# A nanobody against a DUF6922 domain from Bacteroidota

The nanobody covered a largely helical face of its target, a DUF6922 domain-containing protein from Bacteroidota. A patch of phenylalanines, a leucine and a tryptophan lay there beside a rim of acidic and basic side chains. All structures and binding outcomes described here were computed, not measured.

Target sequence: MKPKIINSALLWEYDLETFNYKQYYKIVIERVLERGNLDEWREMVVLYSTEKILETIDWSAQLDKRDKDFSRFFLSSEFLHVTQR

Starting nanobody: QVQLVETGGGLVQAGGSLRLSCAASGSISSLDAVGWFRQAPGKEREFVATIFWIVGNTYYADSVKGRFTISRDNGKNMVYLQMHSLKPEDTAIYYCAADRRVRLVSLRNADYWGQGTQVTVSS

Residues were numbered sequentially along each chain, not by an antibody scheme. Each step mutated the nanobody and was compared with the parent sequence, the best design up to that point.

## The CDR loops across the helical face

The first step combined Tyr59Phe, Arg100Asp, Arg101Lys and Arg103Lys. Tyr59 had packed on target Phe70 and Phe73, Arg100 had grazed target Asn37, and Arg101 had lain against the like-charged target Arg35. Arg103 had touched target Phe70, hydrogen-bonded to the Glu34 backbone and formed a salt bridge with Asp67. Computed binding went down, and no reliable pose emerged. The shorter lysine may have failed to span Arg103's partners, but no mutation was tested alone.

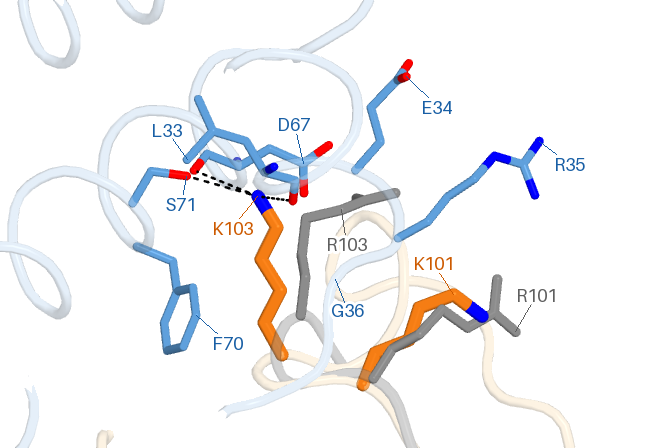
Arg103Lys and Arg101Lys near target Glu34, Arg35, Asp67 and Phe70, with old side chains in gray, new ones in orange and target residues in blue. In every panel, a dashed line is a polar contact in that particular model; the text follows the consensus of the predictions, so the two can differ.

Val34Met, Phe52His, Val55Ile and Thr58Ser came next. Phe52 had rested on target Phe70 and Phe74, and Val55 on target Phe79. Thr58 had only brushed target Phe73, and Val34 had no consistent contact. The variant ranked worse and could not be placed with confidence. A polar histidine among the target's phenylalanines was one plausible cost.

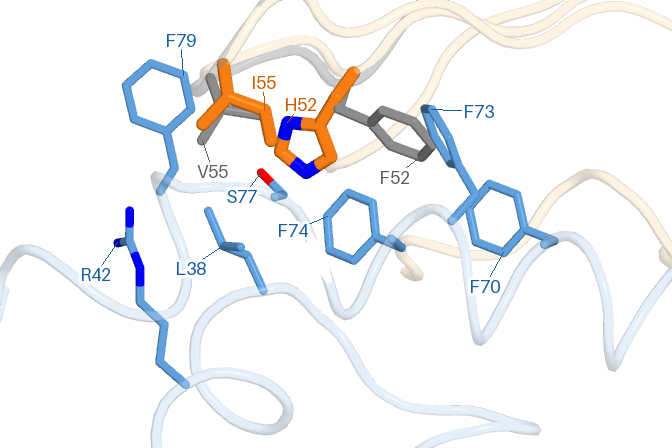
Val55Ile and Phe52His beside target Leu38, Phe70, Phe74 and Phe79.

Another step made Phe52Gly, Arg101Tyr, Arg103Ser and Ser106Thr. It altered the packing on target Phe70 and Phe74, the arginines facing target Arg35 and Asp67, and a hydrogen bond from Ser106 to that same aspartate. The design came out far behind in the prediction, with an uncertain pose. Removing large side chains at both 52 and 103 probably left too little surface against the target.

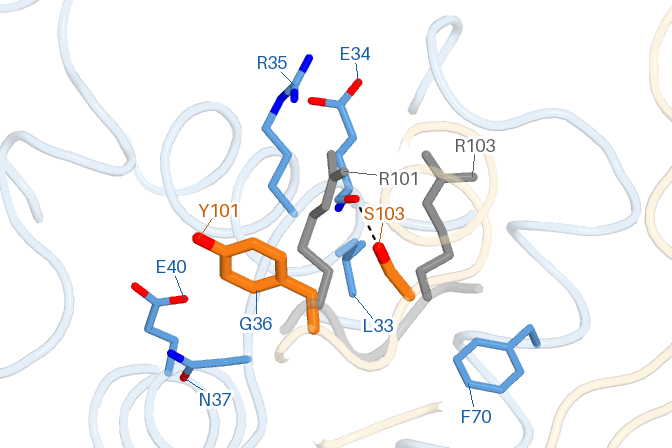
Arg103Ser and Arg101Tyr near target Leu33, Glu34, Arg35 and Phe70.

Asp32Tyr, Thr58Lys, Tyr59Arg and Ser106Asp were then introduced together. Asp32 had packed on target Asn37 and Leu38 and hydrogen-bonded to the latter's backbone. Thr58 and Tyr59 had faced target Phe73, and Ser106 had bonded to target Asp67. Computed binding fell sharply, and the complex was poorly defined. Possible causes included replacing the aromatic ring at 59 with a charge and setting an aspartate beside target Asp67.

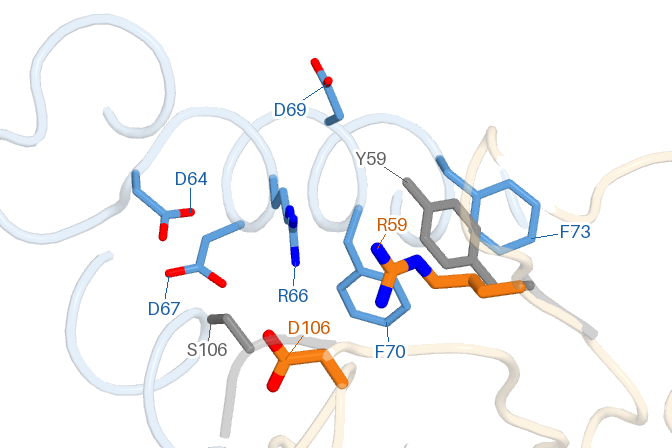
Tyr59Arg and Ser106Asp, with the variant laid onto the parent's pose, near target Asp64, Asp67, Phe70 and Phe73.

The following step made Asp32Asn, Val55Thr, Tyr59Lys and Val105Asn. Asp32 had met target Leu38, Val55 had covered target Phe79, and Tyr59 and Val105 had both touched target Phe70. This variant ranked far worse and gave no dependable pose. Three side chains facing aromatic rings had become more polar at once, which may have weakened hydrophobic packing.

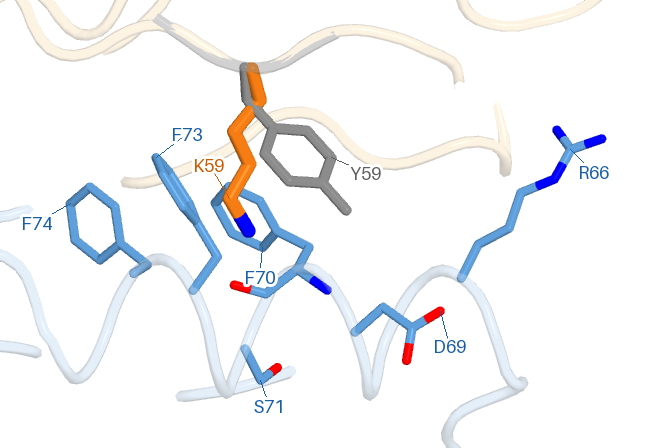
Tyr59Lys, with the variant laid onto the parent's pose, beside target Asp69, Phe70 and Phe73.

Arg100Ile was tested alone, at a CDR3 position that had scarcely reached target Asn37. It came out behind in the prediction, and the pose became uncertain. So marginal a contact did not explain the loss.

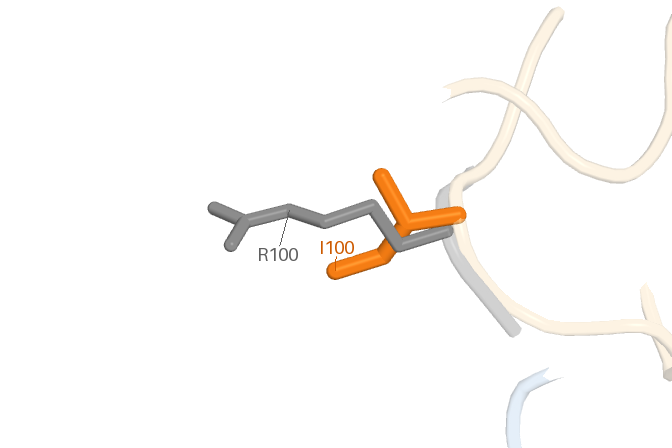
Arg100Ile, with no target residue close enough to be drawn.

## The aromatic patch and Leu38

Phe52Trp, Ile54Ser, Tyr59Arg and Arg100Trp formed the next set. Phe52 and Tyr59 had shared target Phe70, while Ile54 and Arg100 had lightly touched target Leu38 and Asn37, respectively. Computed binding went down, without a trustworthy pose. Tryptophan may have crowded the patch, although the loss of Tyr59 could equally have been responsible.

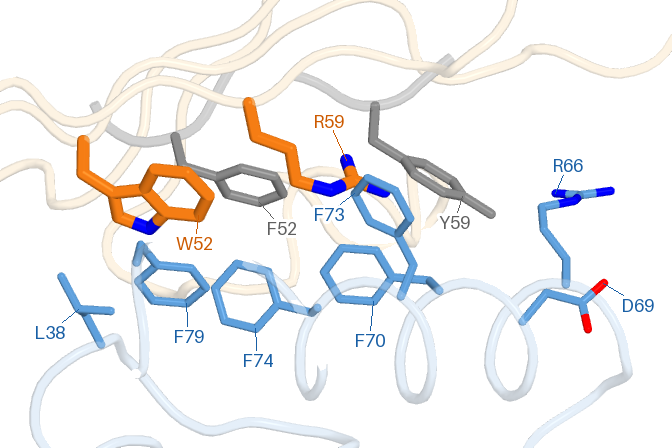
Phe52Trp and Tyr59Arg among target Leu38, Phe70, Phe73 and Phe74.

A further step combined Asp32Ser, Phe52Ile, Asn57Pro and Val105Thr. Asp32 had bonded to the backbone of target Leu38, and Asn57 to target Ser77. Phe52 had packed on target Phe70 and Phe74, and Val105 on Phe70. The variant ranked better and became the parent sequence.

Ser32 kept the bond to target Leu38. Ile52 packed on target Leu38 and Phe74, Pro57 lay on target Phe74 and Phe79, and the unchanged Val55 also reached target Leu38. Thr105 touched target Arg66 and hydrogen-bonded to Asp67. Compact nonpolar side chains appeared to suit the patch, though the gain could not be assigned to any one mutation.

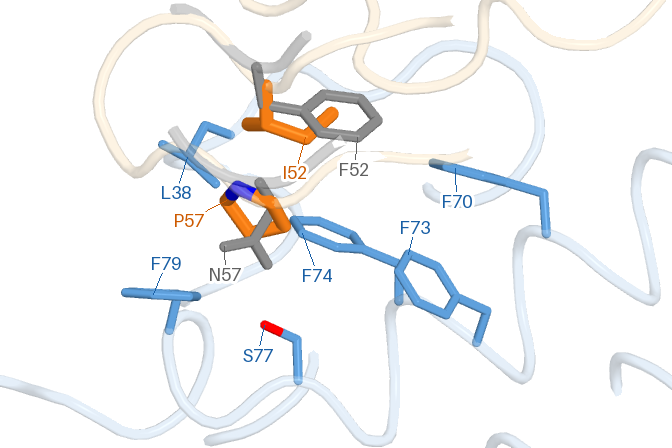
Phe52Ile and Asn57Pro against target Leu38, Phe74, Ser77 and Phe79.

Val102Thr changed a deeply engaged CDR3 residue. The valine had packed on target Asn37, Leu38, Trp41, Phe70 and Phe74, and had made a backbone-to-backbone hydrogen bond with target Gly36. Computed binding dropped steeply, and no convincing pose remained. Threonine has nearly the shape of valine, so the likely cause was the cost of burying a hydroxyl in a hydrophobic pocket.

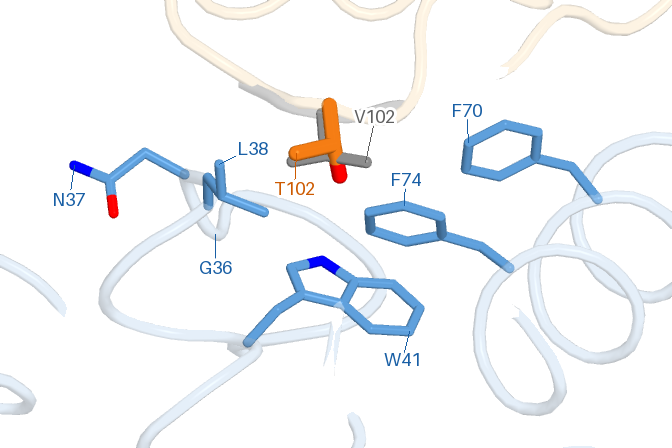
Val102Thr surrounded by target Gly36, Asn37, Leu38, Trp41, Phe70 and Phe74.

## CDR3 and the charged rim

Ser106Lys replaced a serine that had no stable target contact in this parent sequence. The variant came out behind in the prediction. Lys106 nevertheless formed salt bridges with target Asp64 and Asp67, and Ser32 and Arg103 picked up contacts, while Thr105 lost its hydrogen bond to target Asp67. Exposed salt bridges compete with water and may have added little here.

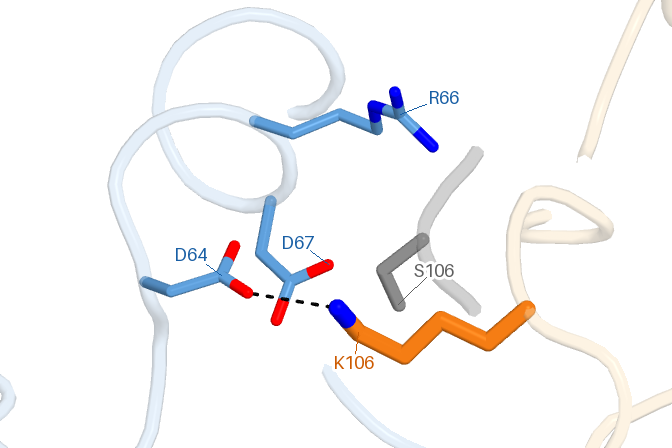
Ser106Lys near target Asp64, Arg66 and Asp67.

Arg103Leu removed a side chain that had packed on target Glu34, Leu63 and Asp67 and formed a salt bridge with the aspartate. Computed binding went up, and the mutation was carried forward. Leu103 packed on target Asp67 and Phe70, and Tyr59 gained contact with target Asp69. The site apparently rewarded nonpolar cover at the edge of target Phe70 more than charge pairing.

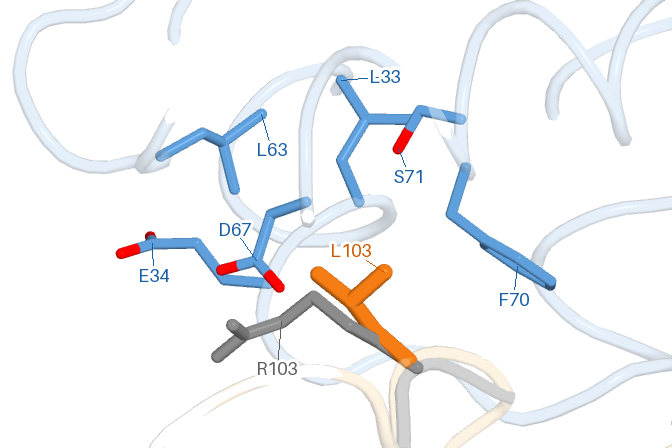
Arg103Leu beside target Glu34, Leu63, Asp67 and Phe70.

Ser32Asn, Arg100Tyr, Arg101Leu and Arg108Gln were applied next. Ser32 had bonded to the backbone of target Leu38, Arg100 had skimmed target Gly36 to Leu38, and Arg101 had packed on target Arg35. Arg108 had bonded to the backbone of target Glu34 and paired with target Asp67. The design ranked far worse, with no reliable placement. Losing the polar links of Arg108 may have contributed, but the mutations were not separated.

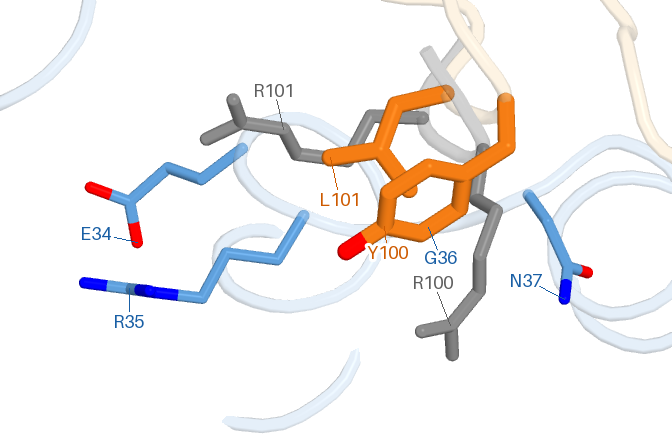
Arg101Leu and Arg100Tyr near target Glu34, Arg35, Gly36 and Asn37.

## The margins of the interface

Val55Gly, Asp99Ser, Arg100Ile and Leu107Glu altered mostly peripheral positions. Val55 had packed on target Phe79 and Arg100 had grazed target Gly36 to Leu38, whereas Asp99 and Leu107 had no lasting target contacts. The variant came out far ahead in the prediction and became the parent sequence.

The new residues hardly touched the target, but their neighbors shifted. Thr50 now packed on target Phe70, Ile54 on target Leu38, and Ile52 on target Phe79, having left Phe70. An indirect effect on loop shape was plausible, although no single mutation could be credited. Arg100Ile had lowered computed binding on its own in the starting design, so either its effect depended on context or the other mutations outweighed it.

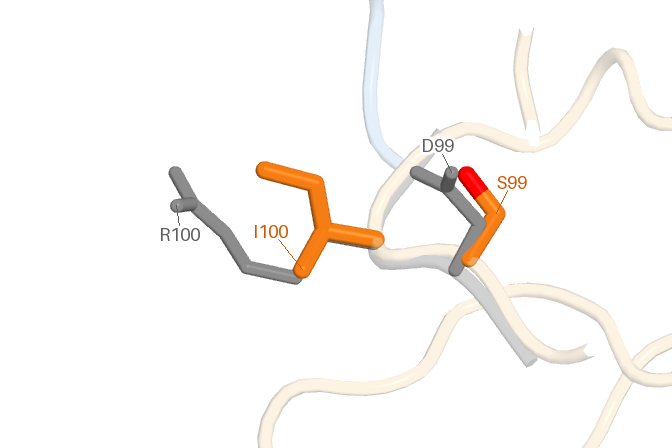
Arg100Ile and Asp99Ser, with no target residue close enough to be drawn.

Thr105Val restored the starting residue where threonine had packed on target Arg66 and Phe70 and hydrogen-bonded to Asp67. Computed binding was essentially unchanged, and the parent sequence was kept. Val105 retained the packing and made a backbone hydrogen bond to target Arg66, while Thr50 lost touch with target Phe70. The threonine hydroxyl therefore seemed dispensable in this background.

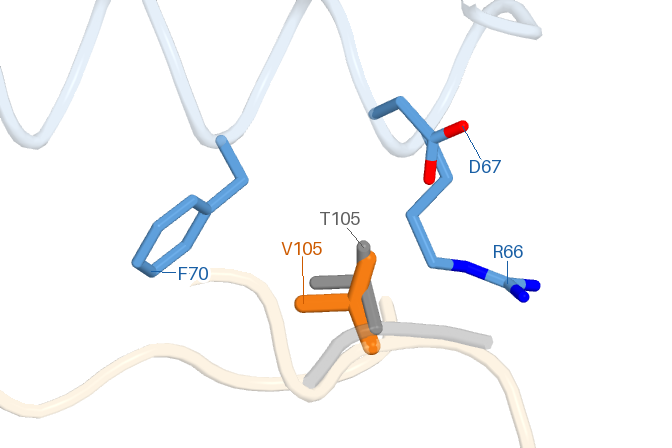
Thr105Val next to target Arg66, Asp67 and Phe70.

## The contacts around Phe70

Gly55Lys, Pro57Ala, Tyr59Trp and Thr105Leu made up another step. Gly55 had only approached target Phe79, while Pro57 had covered target Phe73, Phe74 and Phe79. Tyr59 had packed on target Asp69, Phe70 and Phe73, and Thr105 had met target Arg66, Asp67 and Phe70. Computed binding went down by a wide margin.

Lys55 reached target Phe79 and Trp59 kept the tyrosine's partners, but Ala57 touched only target Phe73, and Leu105 made just a backbone bond to target Arg66. Phe47, Thr50 and Ile52 also lost contacts. Thinner packing across the patch probably accounted for the decline.

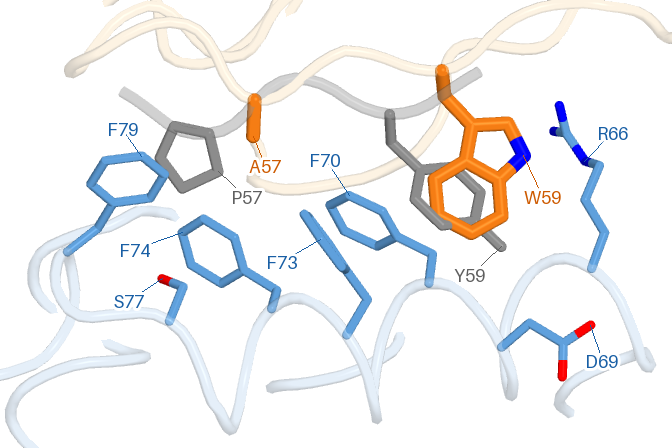
Tyr59Trp and Pro57Ala facing target Asp69, Phe70, Phe73, Phe74 and Phe79.

Thr58Val, Tyr59Leu, Arg101Trp and Val102Tyr were also tried together. Thr58 had brushed target Phe73, and Tyr59 had lain across target Asp69, Phe70 and Phe73. Arg101 had packed on target Arg35 and bonded to the Glu34 backbone, and Val102 had filled the pocket beside target Trp41. The variant ranked far worse and had no well-defined pose. Tyrosine was probably too large for that pocket, though the other mutations may have added to the loss.

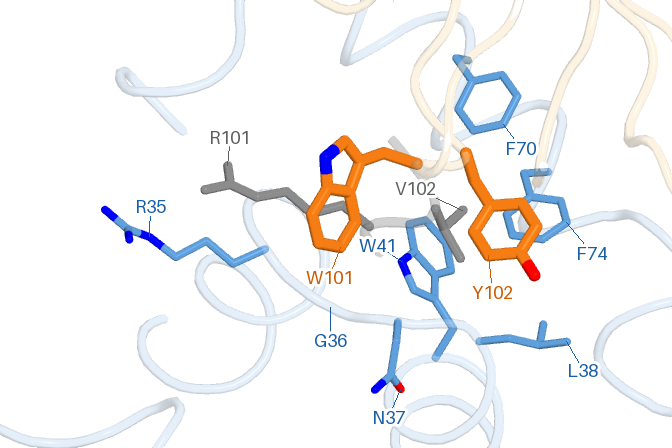
Val102Tyr and Arg101Trp near target Arg35, Leu38, Trp41, Phe70 and Phe74.

Leu103Lys returned a positive charge to a position that had packed on target Asp67 and Phe70. It came out far behind in the prediction. Lys103 kept both contacts and added a salt bridge with target Asp67, but Thr50 lost target Phe70 and Tyr59 lost target Asp69. As with arginine, the ion pair probably did not repay the cost of partly burying a charge.

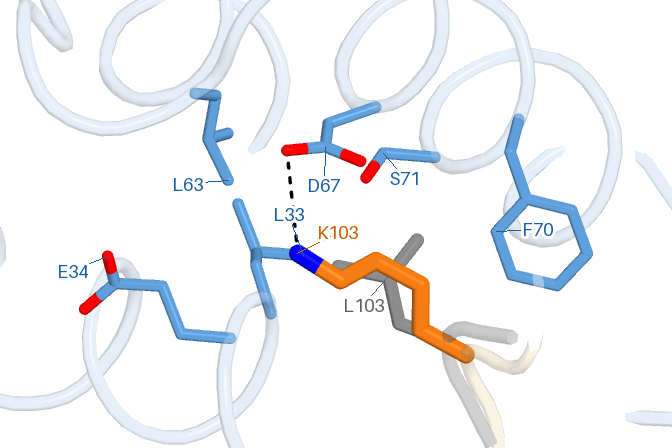
Leu103Lys beside target Glu34, Leu63, Asp67 and Phe70.

## The resulting interface

The best design carried Asp32Ser, Phe52Ile, Val55Gly, Asn57Pro, Asp99Ser, Arg100Ile, Arg103Leu, Val105Thr and Leu107Glu. It ranked far better than the starting nanobody, and its interface was predicted with confidence.

Best sequence: QVQLVETGGGLVQAGGSLRLSCAASGSISSLSAVGWFRQAPGKEREFVATIIWIGGPTYYADSVKGRFTISRDNGKNMVYLQMHSLKPEDTAIYYCAASIRVLLTSERNADYWGQGTQVTVSS

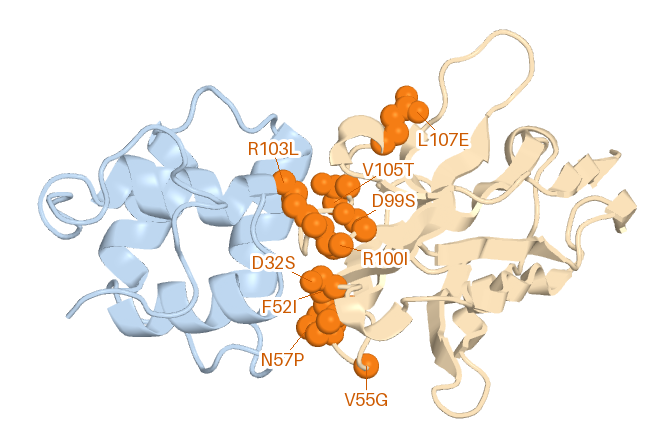
The whole final complex, with the target in pale blue, the nanobody in pale orange and side chains that differ from the start as orange spheres.

The predictions favored close nonpolar packing on target Leu38, Trp41, Phe70, Phe73, Phe74 and Phe79. Single mutations gave the clearest evidence, supporting valine over threonine at binder position 102 and leucine over arginine or lysine at 103. In CDR2, Ile52, Ile54, Pro57 and the aromatic Tyr59 covered the patch, with support from Thr50, although their individual contributions were not isolated. Position 105 accepted either threonine or valine.

Polar links sat at the edges, where binder Ser32 and Arg101 bonded to the backbone of target Leu38 and Glu34, and binder Arg108 paired with target Asp67. The predictions argued against a polar side chain at 102 and, less directly, against bulk there or a charge at 59. They also disfavored placing lysine at 103 or 106 to gain salt bridges with the target's aspartates.